The target was a lipoyl domain-containing protein from Actinomadura, possibly just one domain of it, and the binder was a nanobody. All structures and binding effects described here were computed, not measured in a laboratory.

Target sequence: MESALVPLVVPQLGTAMDEVAVSRWLVQVGDAVRRGDPVVEIEAAKATSELEAPVDGVVTAIHVAEDAEIEVGQLLAEFEDRS

Starting nanobody, numbered sequentially along its chain: DVQLVESGGGLVQAGGSLRLSCAASGFTDDNYIMYWGRQAPGKGREWVSGILISSGSAAYASSVKGRFTISRDNAKNTLYLQMNNLKPEDTALYYCVKTPLDYYDDYASASRYAYWGQGTQVTVSS

The two are predicted to dock like this:
Amino acid sequence: MESALVPLVVPQLGTAMDEVAVSRWLVQVGDAVRRGDPVVEIEAAKATSELEAPVDGVVTAIHVAEDAEIEVGQLLAEFEDRS
Amino acid sequence: DVQLVESGGGLVQAGGSLRLSCAASGFTDDNYIMYWGRQAPGKGREWVSGILISSGSAAYASSVKGRFTISRDNAKNTLYLQMNNLKPEDTALYYCVKTPLDYYDDYASASRYAYWGQGTQVTVSS
């Protein structure tokens, strides 16, 4: 099942992408998730957004620490699809 | 059928340069992000650089910023990674990944899934 790996990358959140950062992780490696579950809070332009799990599955990697500055297209986490 | 094929890897001396290509087929729109990852022997996967295909907006891991440049040619459906001033620690299998821009679309389609290339080996000698 090695090909069931699904990345979560930073999407385009609006026109102002300066000073975008991970605010906090809502999951940890090994956690089971359902598609649509909030997994990470990100802060951009004094607003907070939540990104959601892309699949039903398990968090297999987290690549970016809390408070780290991030950019559009940057890999945040990986999931194993178990749907 | 969706397919990603990497090329351009090889053996190079430290300080040298290589240009990697990732040829994509089976896609017609530009609503996705592509990125380069790498994996050194015995280590986990490392994200290197990503690009939003529609705008060309790019991001880089701190370890490669200023040395590597990601780009794309939408007419050829090809992603590039120009790697300059290579170091032994850049030695890895480099692979490209196509990801959807929005994972939450309820339409059943192949574009909702991530697609992975097999990778091309880069070896940097000291």

In the starting model, the nanobody's Ile33, Tyr35 and Trp47 covered a largely nonpolar target patch formed by Pro7, Val9, Gly73, Gln74 and Leu75. From CDR3, Thr99 and Ala114 rested on target Pro7, while Tyr103 lay against Leu8 and Pro54. Framework Trp116 hydrogen-bonded to the backbone of target Leu5. The binder's Arg45, Lys65 and Asp106 formed salt bridges with target Glu78, Glu71 and Arg35, respectively.

With the first substitution, A114N in CDR3, predicted binding weakened sharply. Alanine's methyl group had touched target Pro7, whereas the asparagine variant could not be placed reliably on the target. A larger, polar amide probably fitted poorly against the proline ring.

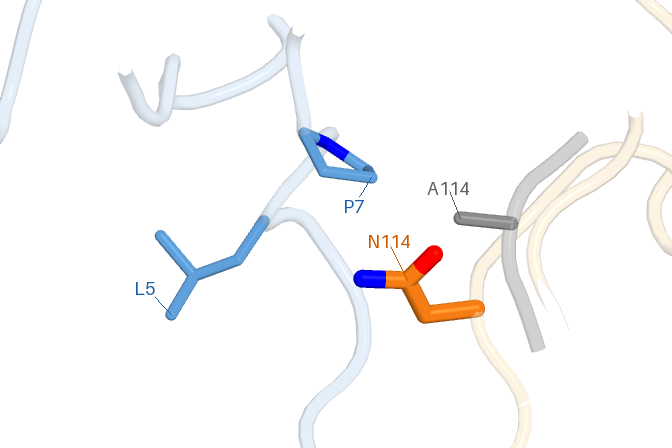
A114N is shown near target Leu5 and Pro7, with the old side chain gray, the new one orange and target residues blue. Dashes in these pictures mark polar contacts in a single prediction; the discussion ignores those that don't recur across predictions.

Let's talk about G50T in CDR2 and R112E in CDR3, made together. The pair helped predicted binding and became the best design so far. Gly50 had only grazed target Gly73, but threonine packed against it and hydrogen-bonded to its backbone. Arg112 had sat near the target's like-charged Arg35, while glutamate made no lasting contact. Elsewhere, binder Tyr35 lost touch with target Val9. The new hydrogen bond and relief of repulsion were both plausible contributors, but neither substitution was tested alone.

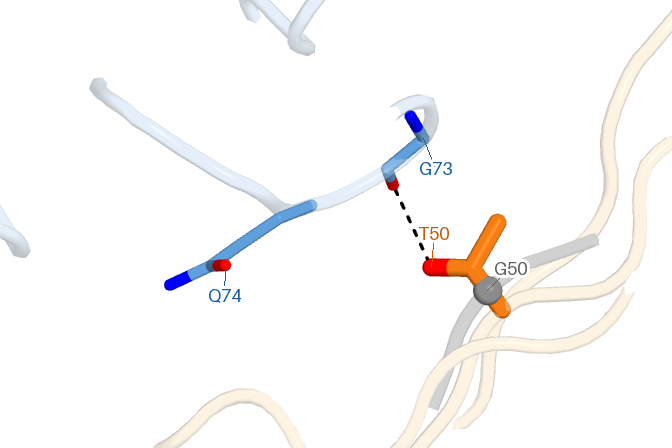
G50T is shown with target Gly73 and Gln74.

As a variant of the best design so far, L52V in CDR2 was a stronger predicted binder, and it was kept. Leucine and valine both packed against target Val72, so the contacts did not explain the gain. The shorter side chain may simply have fitted more comfortably.

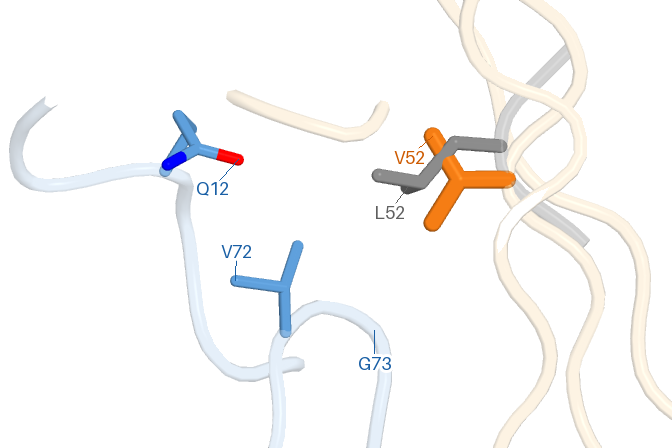
L52V is shown with target Gln12, Val72 and Gly73.

S111R, when placed in CDR3, shifted predicted binding very unfavorably and was dropped. Serine's hydrogen bond to target Asp81 became a salt bridge, and binder Arg45 picked up a contact with target Leu5. Those apparent gains did not account for the result. Perhaps the long arginine cost more in crowding or lost hydration than its charge repaid.

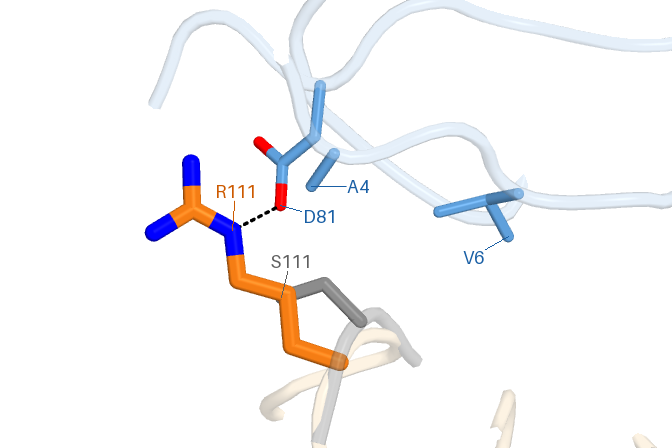
S111R is shown with target Ala4, Val6 and Asp81.

Per the model, binding moved upward after A58T in CDR2, which was carried forward. Both alanine and threonine merely brushed target Glu71. New contacts appeared in CDR3 instead, where Leu101 packed on target Pro11 and the backbone of Tyr107 hydrogen-bonded to target Arg35. The benefit may therefore have been indirect, through a small adjustment in how the nanobody sat.

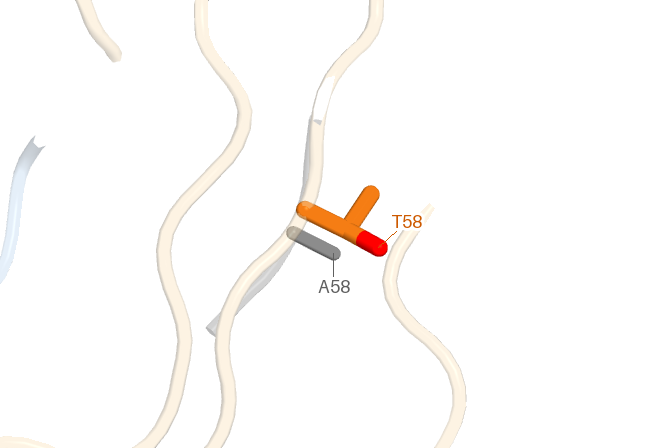
A58T is shown, with no target residue near enough to be drawn.

With T99E in CDR3, predicted binding fell steeply. Threonine had packed on target Pro7, and the glutamate variant had no dependable bound arrangement. Pressing a carboxylate against a nonpolar ring would likely strip away its water without supplying a partner.

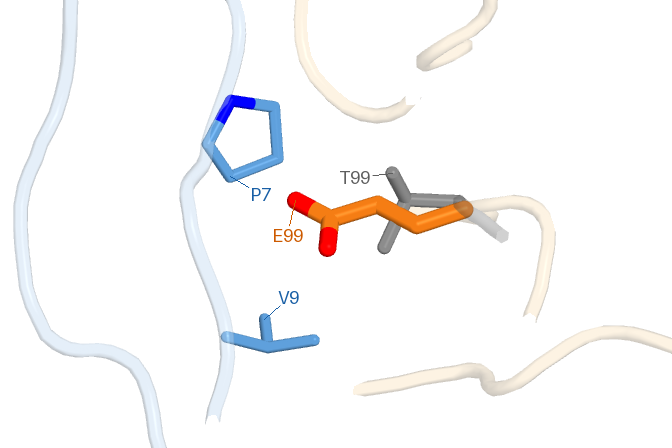
T99E, overlaid on the earlier design's pose, is shown with target Pro7 and Val9.

The next step was L101I in CDR3, and it hurt predicted binding. Leucine had touched both Pro11 and Val72 on the target, while isoleucine kept only Pro11. The two are equally large and similarly hydrophobic, so branching closer to the backbone probably cost the second contact.

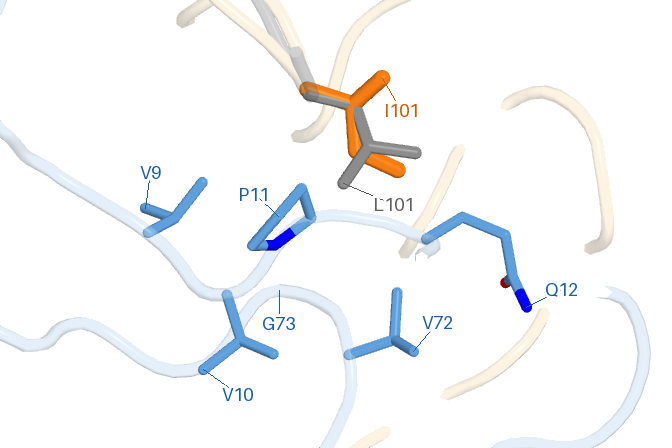
L101I is shown with target Val9 through Gln12, Val72 and Gly73.

A59N in CDR2 made a weaker predicted binder than the best design so far. Asparagine retained alanine's packing on target Glu71 and added a hydrogen bond to the backbone of Val72. The contacts alone did not explain the loss, though a new hydrogen bond need not repay the cost of dehydrating an amide.

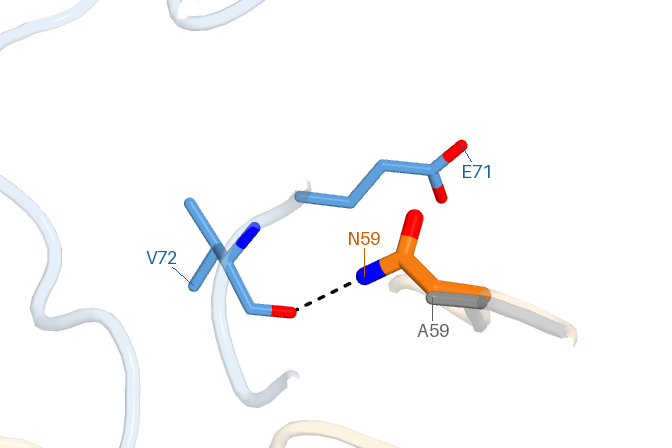
A59N is shown with target Glu71 and Val72.

L101E, placed in CDR3, shifted predicted binding strongly for the worse. Leucine had spanned target Pro11 and Val72, but with glutamate the model settled on no trustworthy complex. A charge was presumably ill suited to these two hydrophobic neighbors.

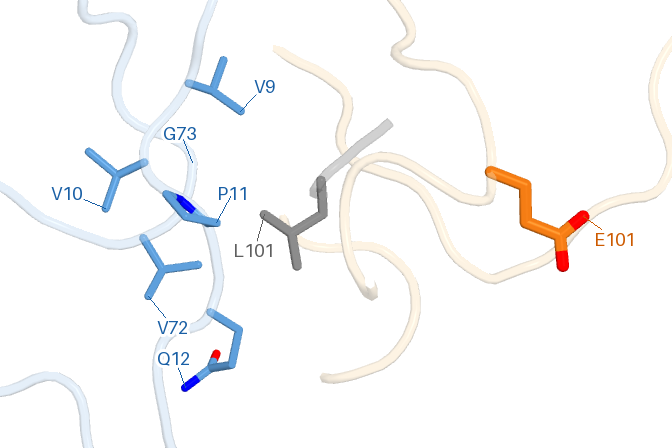
L101E, overlaid on the earlier design's pose, is shown with target Val9 through Gln12, Val72 and Gly73.

Per the model, binding moved far downward after Y107F in CDR3. Tyr107 had hydrogen-bonded to target Arg35 through its backbone, which phenylalanine shares, yet the variant could not be positioned with confidence. That contact left the loss unexplained, although the missing hydroxyl might have supported the loop's shape.

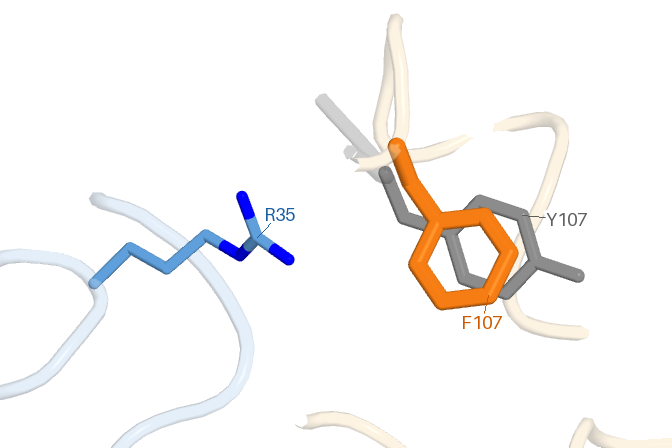
Y107F is shown with target Arg35.

With T99Y and Y103R together in CDR3, predicted binding weakened greatly. Thr99 had rested on target Pro7 and Tyr103 on Leu8 and Pro54, and no reliable pose remained. Added bulk at the first site or charge at the second could have been responsible, and this step could not separate them.

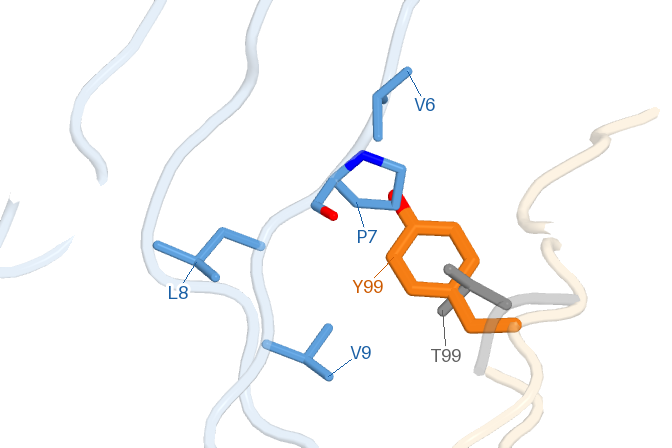
T99Y, overlaid on the earlier design's pose, is shown with target Val6, Pro7, Leu8 and Val9.

Let's talk about T99G in CDR3. It hurt predicted binding badly. Glycine removed the side chain that had met target Pro7, and the modelled complex became uncertain. Alongside the glutamate result, this suggested a need for a compact side chain that still filled the space, perhaps also steadying the loop.

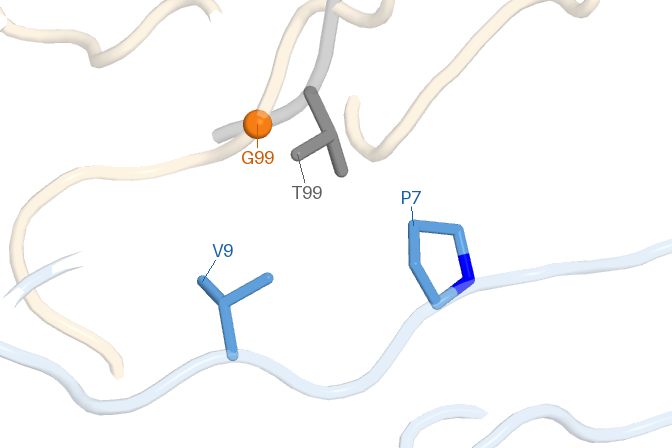
T99G is shown with target Pro7 and Val9.

As a variant of the best design so far, Y103E in CDR3 was a weaker predicted binder. The aromatic ring had covered target Leu8 and Pro54, whereas glutamate held no consistent contact. Binder Tyr104 took up packing on Leu8, but binder Tyr35 lost target Leu75. The rearrangement apparently could not replace the ring's broad nonpolar surface.

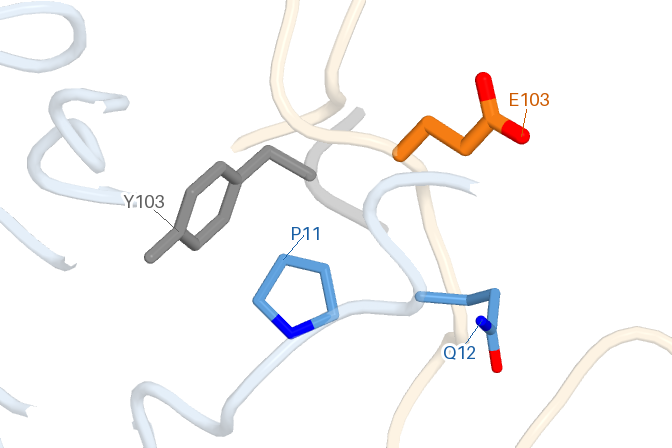
Y103E is shown with target Pro11 and Gln12, with the old binder overlaid on the new pose.

L101T, when placed in CDR3, shifted predicted binding unfavorably. Threonine scarcely reached target Pro11 and lost Val72 altogether. As with isoleucine and glutamate, the likely lesson was that this site needed both leucine's reach and its nonpolar character.

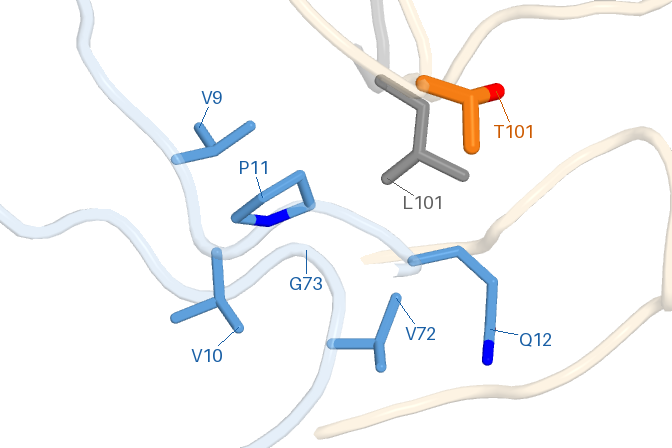
L101T is shown with target Val9 through Gln12, Val72 and Gly73.

Per the model, binding moved downward after Y35F in CDR1. Tyrosine had packed on target Pro7 and Leu75, while phenylalanine retained only Leu75. The hydroxyl may have extended the side chain to Pro7 or helped orient the ring.

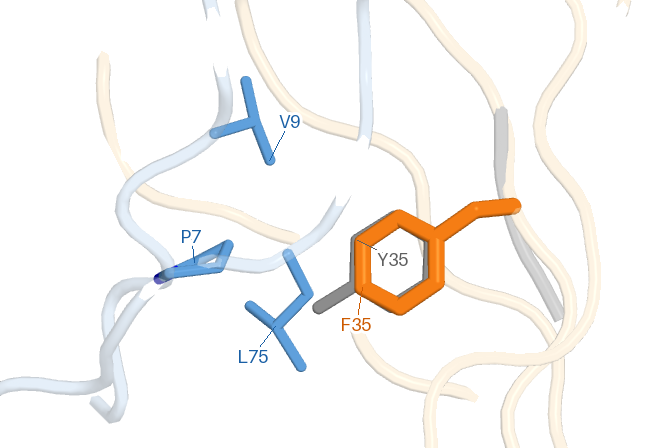
Y35F is shown with target Pro7, Val9 and Leu75.

With Y113M in CDR3, predicted binding held about steady, and tyrosine was retained. Methionine preserved the packing on target Val6 and Pro54 and also touched Val55. This patch seemed to accept either a ring or a flexible hydrophobic chain, with no clear reward for the extra contact.

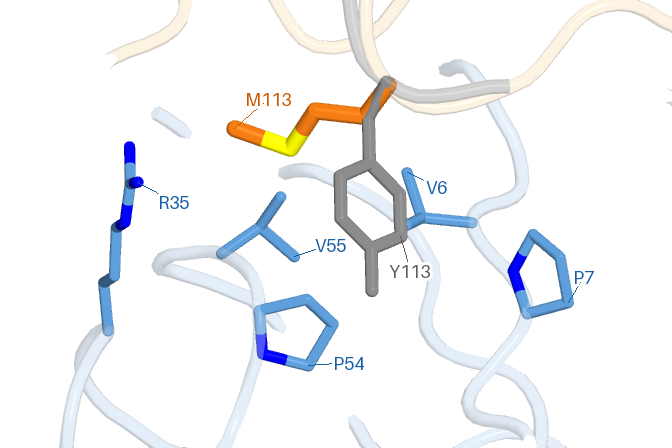
Y113M is shown with target Val6, Pro7, Arg35, Pro54 and Val55.

Another step introduced A108N in CDR3, and it hurt predicted binding. Alanine had lightly touched target Arg35 and Ser83, but asparagine found no stable partner, and binder Arg45 lost its packing on target Glu78. With so little direct contact, a subtle shift of the loop or pose was a possible cause.

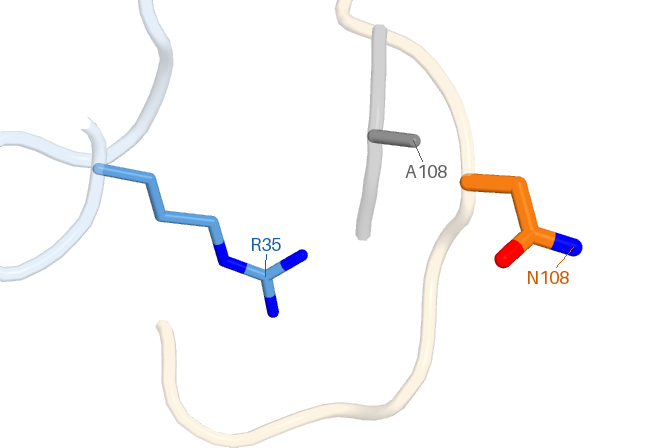
A108N is shown with target Arg35.

The best design overall carried G50T, L52V, A58T and R112E. Its predicted binding was far better than the starting nanobody's, with moderate confidence in the modelled interface.

Final nanobody: DVQLVESGGGLVQAGGSLRLSCAASGFTDDNYIMYWGRQAPGKGREWVSTIVISSGSTAYASSVKGRFTISRDNAKNTLYLQMNNLKPEDTALYYCVKTPLDYYDDYASASEYAYWGQGTQVTVSS

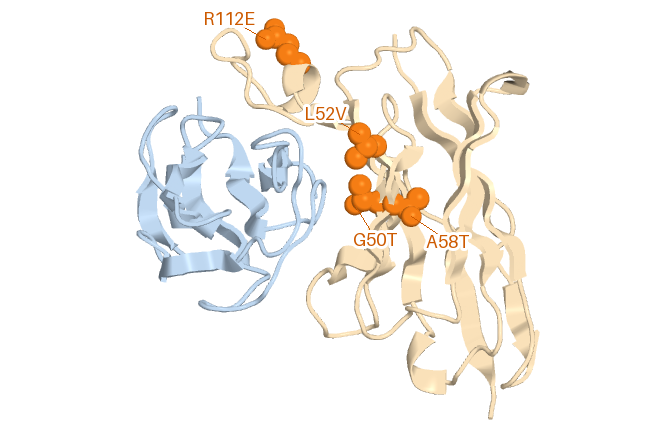
The whole final complex is shown with the target pale blue, the binder pale orange and side chains that differ from the start as orange spheres.

For this target, the predictions favored close, uncharged packing around Pro7, supplied by the binder's compact Thr99, small Ala114, Tyr35 with its hydroxyl, and Trp116. They favored leucine at binder position 101 to span target Pro11 and Val72, tyrosine at 103 to cover Leu8 and Pro54, and a large hydrophobic side chain at 113 against Val6 and Pro54. Binder Ile33 and Trp47 covered the neighboring surface, with salt bridges from Arg45 and Lys65 to target Glu78 and Glu71.

In CDR2, the predictions preferred valine at 52, threonine at 58 and alanine at 59. Thr50, bonded to the backbone of target Gly73, was favored together with replacing Arg112 near target Arg35. Tyr107 and the small Ala108 and Ser111 were best left alone. The predictions argued against putting charges or amides on the nonpolar patches, trimming side chains that already fitted, and assuming that an extra hydrogen bond or salt bridge would improve a design.